# Shaping a minibinder against KstR2

The starting design is a helical minibinder of 93 residues, set against the HTH-type transcriptional repressor KstR2. Every structure and outcome described here is computed, not measured.

Target: MARPKSASHDLKREAILDVAAQCFAQQSYPSASMNDIAVACGTSKARLYHYYEGKEAILFDLLDRYTQHLLALVGETEARAQRRNLSEVEALHELIRVFLTEYENSATRHVSLLADTKFLSPPQFEHIRKRQRDVVAAFTRFLKRAYPARVTKVNETAVTMMLFGMINWTFTWLRPGGPLSYSAFAEEVVAMVEHGLGSPLGHDGPSDSPSDSPSDGAGA

Starting design: GDDEEEKELRFRLIRAAVRLTVLAFRAFVLAQYGDKIRGGDEEAREEAKELVRKYFDSNRTFYSFFLDEDDYKRLVEALDEWEEELLELLDSL

Predicted structure:
Amino acid sequence: MARPKSASHDLKREAILDVAAQCFAQQSYPSASMNDIAVACGTSKARLYHYYEGKEAILFDLLDRYTQHLLALVGETEARAQRRNLSEVEALHELIRVFLTEYENSATRHVSLLADTKFLSPPQFEHIRKRQRDVVAAFTRFLKRAYPARVTKVNETAVTMMLFGMINWTFTWLRPGGPLSYSAFAEEVVAMVEHGLGSPLGHDGPSDSPSDSPSDGAGA
Amino acid sequence: GDDEEEKELRFRLIRAAVRLTVLAFRAFVLAQYGDKIRGGDEEAREEAKELVRKYFDSNRTFYSFFLDEDDYKRLVEALDEWEEELLELLDSL
Repeated sequence: MARPKSASHDLKREAILDVAAQCFAQQSYPSASMNDIAVACGTSKARLYHYYEGKEAILFDLLDRYTQHLLALVGETEARAQRRNLSEVEALHELIRVFLTEYENSATRHVSLLADTKFLSPPQFEHIRKRQRDVVAAFTRFLKRAYPARVTKVNETAVTMMLFGMINWTFTWLRPGGPLSYSAFAEEVVAMVEHGLGSPLGHDGPSDSPSDSPSDGAGA
Repeated sequence: GDDEEEKELRFRLIRAAVRLTVLAFRAFVLAQYGDKIRGGDEEAREEAKELVRKYFDSNRTFYSFFLDEDDYKRLVEALDEWEEELLELLDSL
């Protein structure tokens, strides 16, 4: 019995999107052509056009599916934490591990999200932006629940950005198959978060907080 | 009043957090490329500079997702300065 045409068609779209993400990463989005993508897929340009009207449609579908998947991972982590009776701290640590695993598995799509979203039309850009804002807001929520004495209204965005600073740029330096795996790095991030946020500041408050402009020559 | 002071403090913390991640990235670039560039490897210099440009472009994209317009504009001004400083450093090695 033949599979429903929509399911088979969707599987072929996923394969095209993986190849296209690789093309965009290797050549840059502006330089990659529909012909380049078709060749890399092992298909004709005419057959590729059967699935997508052009490379902007490919890019939007790629980023739409990827960002939808990232948001779904948040929901899946929340549900798993409830089923397993995880503490709020354990739930946050699980979220970090799940996202680093996903960044390893989807590195080229993540690169495209960060490098290529700017090439979308304004309505498409705003659509992707909203999804990413929701993912970031979810991390803030997990951080606040896990460390309510340390993550406050004043610092929550900065703390969230410190966490993303540790995990969001792994594509620039963390190589698959290298001496440090994504899973081992996830445990380092978890340890840093726990030791940095797992106790109150007490009387050691922000006496060392940076000045408004700790130096204009930041980067020397 | 208090809302304005609190908003300003929140931005200062955001800027400091991003600066720390940029400084970590700067340290990585120098560790990965510094000796090659000092040794005259111009392909390594251009590779490092392209990585720097991609990193800062990616940061601008990421922070545009969730910062309000005023905070985003102020952060981008800082990112522009930090990117220029790092590119100039790579040219000076």

The binder meets the target with its first two helices. Helix 1 runs along the target from V154 past M162 to W173. Helix 2 lays F62, F65 and F66 on a largely nonpolar surface that includes the target's L114, V136, M161 and W169, while the binder's D57 forms a salt bridge with the target's K118. Every change below is made to the binder.

## 1. E6->W and R12->A

Both changes fall in helix 1, where E6 rests against the target's V154 and R12 makes no lasting contact. The mutant scores about level with the start and is set aside. W6 leans on the target's K153 instead, and the binder's R10 leaves V154. The large ring seems merely to trade one peripheral contact for another.

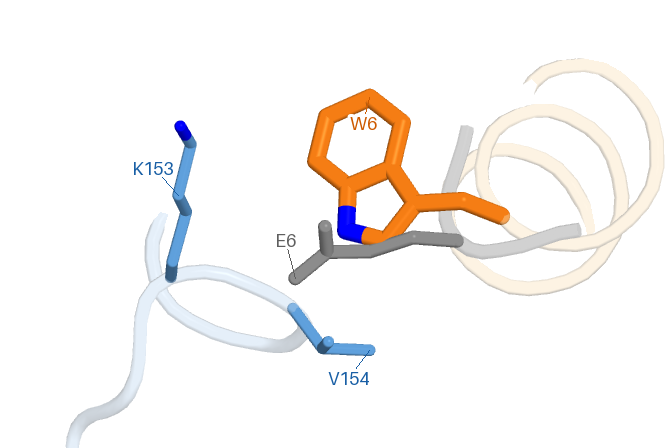
E6->W near the target's K153 and V154, with the old side chain gray, the new one orange and target residues blue. In every panel, a dashed line is a polar contact in that particular model; only those that persist from model to model count as bonds in the text.

## 2. L89->R

L89, in helix 3, has no regular partner on the target. Predicted binding is essentially unchanged with arginine, so the start remains the best design so far. R89 finds no partner either, which probably explains why the added charge matters so little.

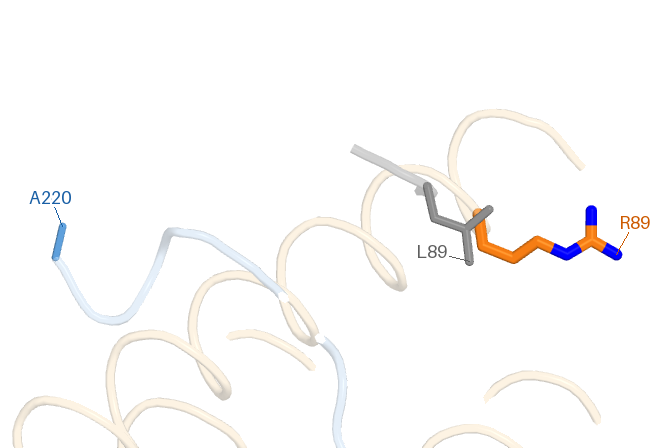
L89->R, shown with the target's A220.

## 3. R10->K, R12->E and F65->L

R10 touches the target's V154 and sits near the like-charged K153, while R12 is outside the interface. F65, in helix 2, lies against the target's L113, T117, R129 and Q132.

This mutant is predicted to bind more weakly and is dropped. K10 only grazes the target, and E12 stays clear. L65 retains just R129 and Q132, without the former backbone hydrogen bond to R129, and the binder's T61 loses its hydrogen bond to the target's L114. Leucine's shorter reach may be responsible, though it is not tested alone.

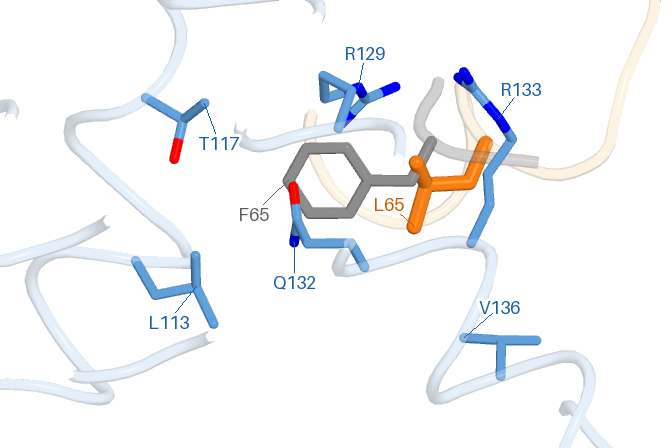
F65->L among the target's L113, T117, R129, Q132, R133 and V136.

## 4. R10->E and S58->D

The first change reverses the charge of R10, beside the target's K153 and V154. The second makes an acid of S58, which touches the target's L114 and W169.

Together they are expected to hurt, and neither is kept. E10 gains no salt bridge and hardly reaches K153. D58 keeps serine's neighbors, so a plausible cost is the water a carboxylate must shed to sit between nonpolar side chains.

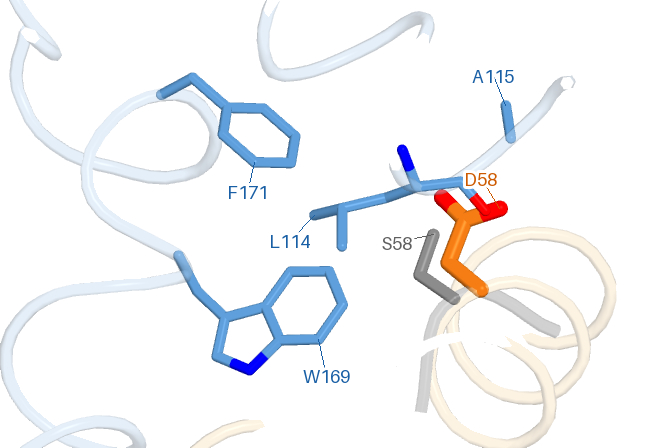
S58->D beside the target's L114, A115, W169 and F171.

## 5. T61->S

T61, in helix 2, rests on the target's L114 and hydrogen-bonds to its backbone. Serine keeps the hydroxyl but lacks the methyl group.

The mutant is far inferior by the score and is discarded. The complex cannot be modelled reliably, so there are no new contacts to read. The methyl may supply important packing or hold the side chain in position.

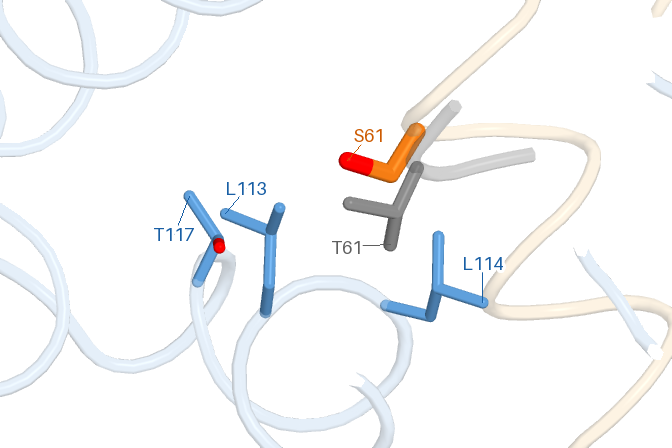
T61->S next to the target's L113, L114 and T117.

## 6. F25->W

F25 sits in helix 1 without consistently reaching the target. With tryptophan there, the design is predicted to bind much more tightly, and it becomes the best design so far.

W25 hydrogen-bonds to the target's T172, and the binder's S58 gains a hydrogen bond to the target's W169. Tryptophan's longer ring system carries an NH donor that phenylalanine lacks, which likely lets it engage this polar spot.

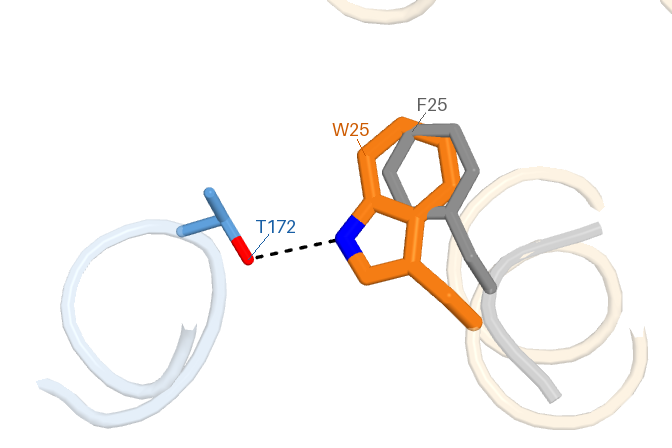
F25->W and the target's T172.

## 7. S58->T and N59->K

These helix 2 neighbors both meet the target's W169: S58 hydrogen-bonds to it and also touches L114, while N59 lies against it. The pair of changes is expected to help, and both are carried forward alongside W25.

T58 keeps serine's contacts and adds the target's A115. K59 still rests on W169, though the binder's Y63 no longer does. Threonine's methyl may fill a small gap while its hydroxyl preserves the bond, but this mutant cannot divide the credit between the changes.

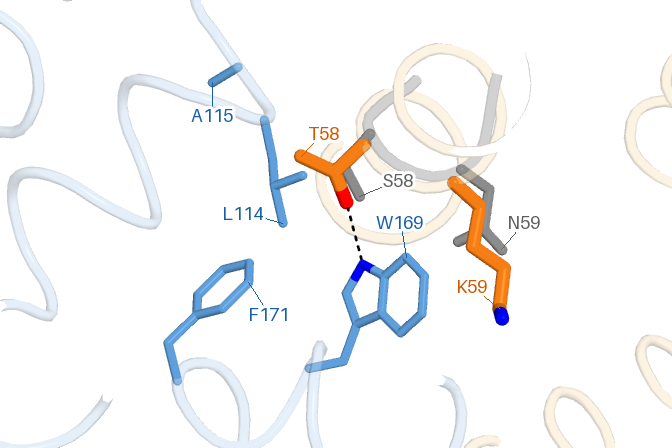
S58->T and N59->K with the target's L114, A115, W169 and F171.

## 8. F66->V

F66, at the end of helix 2, contacts the target's R133, V136 and M161. Shrinking it to valine makes little difference to the score, and the change is not adopted here.

V66 holds V136 and M161 but gives up R133. The binder's F65 loses its backbone hydrogen bond to the target's R129, while L20 and T21 in helix 1 reach the target's M162. Gains and losses may roughly cancel.

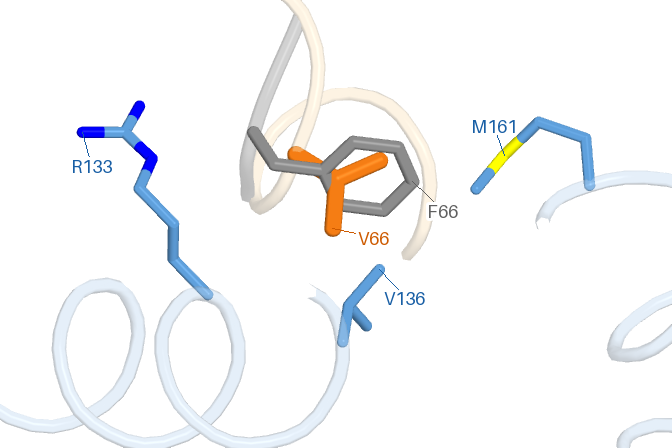
F66->V facing the target's R133, V136 and M161.

## 9. T21->H, F65->M and K73->R

T21 lies against the target's G165, and K73, in helix 3, has no target partner. F65 now touches the target's T117, F125, R129 and Q132, with backbone hydrogen bonds to R129 and R133.

Weaker binding is predicted, so the best design so far stands. H21 adds the target's M166, and R73 remains unengaged. M65 loses F125 and the R133 bond, and the binder's T61 loses its bond to L114. Either the looser fit at 65 or a bulky ring against glycine could contribute.

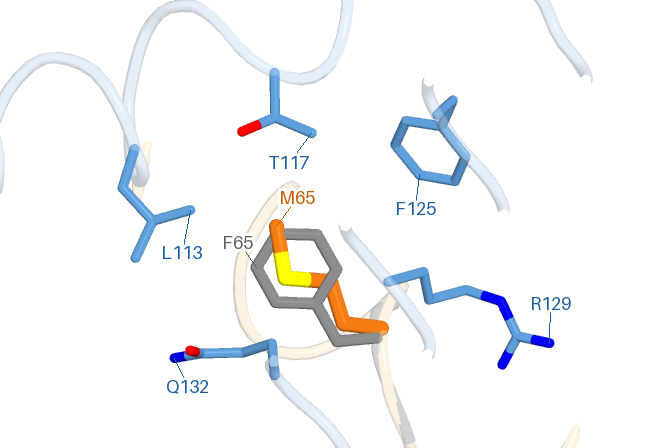
F65->M amid the target's L113, T117, F125, R129 and Q132.

## 10. T58->P, Y63->W and L67->I

T58 meets the target's L114, A115 and W169, and Y63 rests on its M161. L67, in the loop after helix 2, only brushes the target's R129 and T157.

The combination is expected to hurt badly and is abandoned. No dependable binding arrangement emerges. Proline is a natural suspect, since it disrupts helical hydrogen bonding and removes the hydroxyl that engages W169, but the other changes may share the blame.

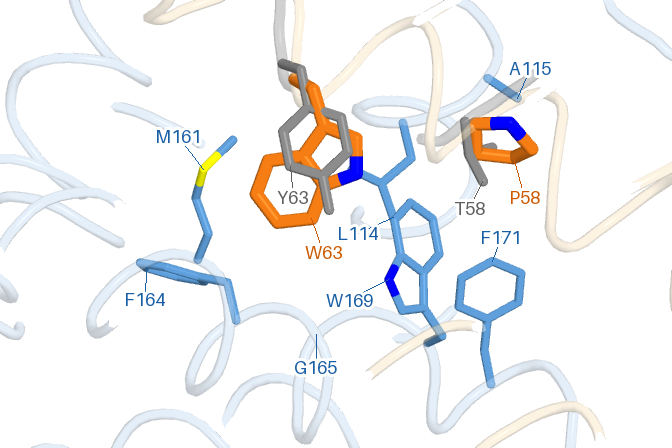
T58->P and Y63->W with the target's L114, A115, M161, F164, G165, W169 and F171.

## 11. L13->M, D57->E and F65->M

L13 touches the target's V154 and N155, D57 pairs with its K118, and F65 occupies the patch around F125 and R129. By the score this mutant is inferior, and it goes no further.

M13 and E57 preserve their predecessors' contacts. M65 again lacks F125 and the backbone bond to R133, while the binder's F62 picks up the target's Q132. The repeated losses suggest that methionine fits less well in these surroundings, although it never appears alone.

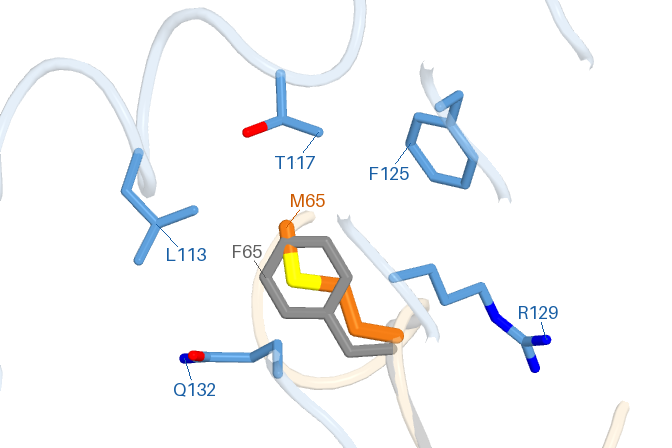
F65->M set against the target's L113, T117, F125, R129 and Q132.

## 12. L9->I

L9, early in helix 1, leans on the target's V154. Isoleucine is expected neither to help nor to hurt, and leucine stays for now. I9 makes only glancing contact with V154, suggesting that close packing by this residue contributes little.

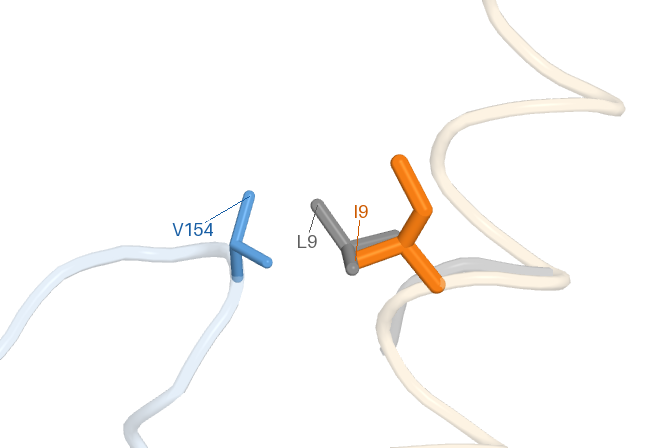
L9->I beside the target's V154.

## 13. W25->D

W25 lies against the target's T172 and hydrogen-bonds to it. The aspartate mutant is predicted to bind more weakly, so tryptophan is retained.

D25 has no stable contact with the target. The binder's Y55 takes up packing and hydrogen bonding with T172, apparently without making up the loss. Polarity alone seems insufficient at 25: the side chain also needs reach.

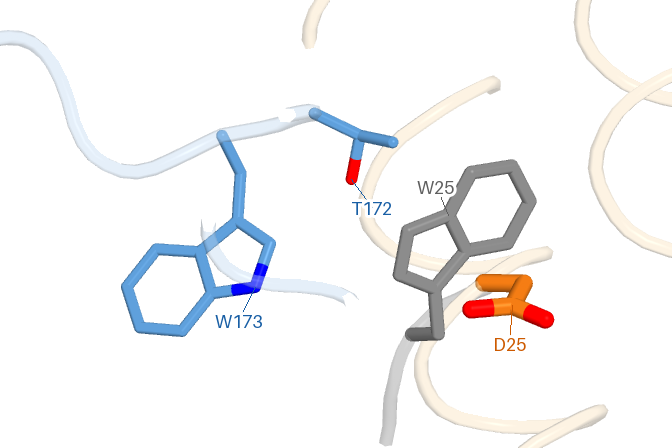
W25->D near the target's T172 and W173.

## 14. L9->E, F65->M and F66->V

L9 touches the target's V154. F65 covers the target's T117, F125, R129 and Q132, and the adjacent F66 meets R133, V136 and M161. This mutant is superior by the score, and all three changes enter the best design so far.

E9 still touches V154. M65 now keeps F125 and both backbone hydrogen bonds, and V66 exchanges R133 for Q132. The binder's L20 and T21 reach the target's M162, and its K54 reaches F171, although T61 loses its bond to L114.

V66 alone was neutral, and M65 appeared in inferior mutants that kept F66. Perhaps the smaller neighbor lets methionine settle, but E9, near the target's positive K153, could also contribute.

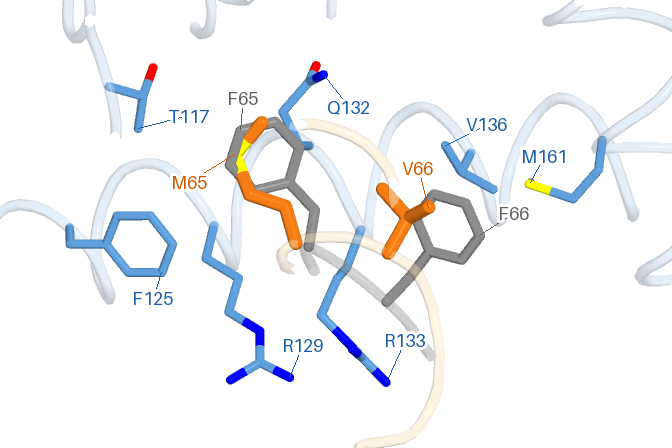
F65->M and F66->V with the target's T117, F125, R129, Q132, R133, V136 and M161.

## 15. F62->V and L67->I

F62 nestles among the target's L114, V136, M161, F164 and W169. L67 now touches the target's M161, and its backbone hydrogen-bonds to R133.

Predicted binding is much weaker, and the mutant is rejected. V62 reaches only L114 and W169, I67 barely holds on to its neighbors, and the binder's I14 loses the target's A158. Valine probably leaves the hydrophobic pocket underfilled, with the loosened loop possibly adding to the cost.

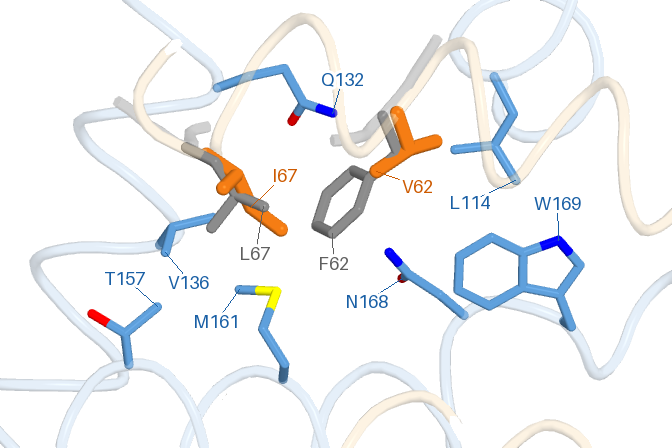
F62->V and L67->I among the target's L114, Q132, V136, T157, M161, N168 and W169.

## 16. Y55->F and K59->N

Y55 and K59 both rest on the target's W169. One change removes a hydroxyl, and the other restores the original asparagine. The score hardly moves, leaving the best design so far in place.

Both new residues keep W169. The binder's T21 and Y63 also reach it, while helix 1 loses contact with the target's M162. Neither the hydroxyl nor the charge appears essential, hinting that T58 mattered more than K59 in mutant 7.

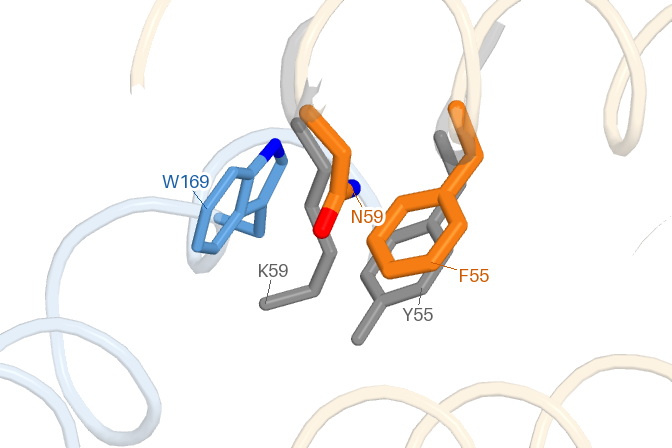
Y55->F and K59->N beside the target's W169.

## 17. K59->M, F62->Y and L67->R

K59 lies on the target's W169, F62 fills the nonpolar pocket, and L67 engages the target's R133 and M161. These changes are expected to hurt severely, and none is kept.

M59 stays on W169. Y62 gains a hydrogen bond to the target's N168 but loses V136, M161 and F164, and R67 lets go of the target. The hydroxyl may draw the ring out of its pocket, and arginine may be repelled by R133. Their effects cannot be separated here.

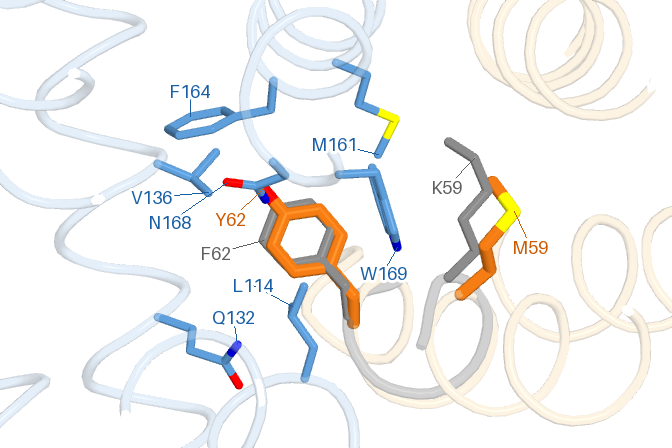
F62->Y and K59->M with the target's L114, Q132, V136, M161, F164, N168 and W169.

## What this target wants

The best design overall is mutant 14, which carries L9->E, F25->W, S58->T, N59->K, F65->M and F66->V. It is predicted to bind far more tightly than the start, with a confidently modelled interface.

Final design: GDDEEEKEERFRLIRAAVRLTVLAWRAFVLAQYGDKIRGGDEEAREEAKELVRKYFDTKRTFYSMVLDEDDYKRLVEALDEWEEELLELLDSL

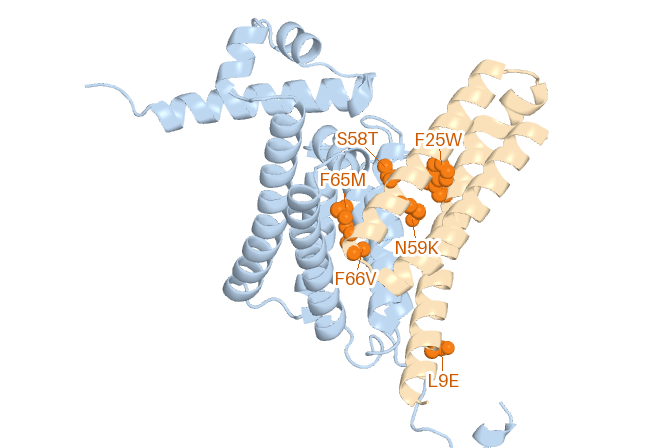
The final complex, with the target pale blue, the binder pale orange and side chains that differ from the start as orange spheres.

The predictions favor a nonpolar center on binder helix 2: phenylalanine at 62 in the pocket lined by the target's V136, M161 and F164, threonine at 61 against L114, and a small, uncharged hydroxyl-bearing residue at 58 beside W169. On helix 1, they favor tryptophan at 25, long enough to hydrogen-bond to the target's T172.

Binder positions 65 and 66 are best considered together, with methionine and valine favored in the company of E9. Just beyond them, L67 holds the target's M161 and R133. Acidic D57 and D68 pair with the target's K118 and R133, though neither salt bridge is tested alone. Binder positions 6, 9, 12, 55, 59 and 89 appear more forgiving.

The predictions argue most directly against serine at 61 and aspartate at 25. Evidence from combined changes also counsels against aspartate or proline at 58, leucine at 65, a smaller or more polar side chain at 62, and replacing L67.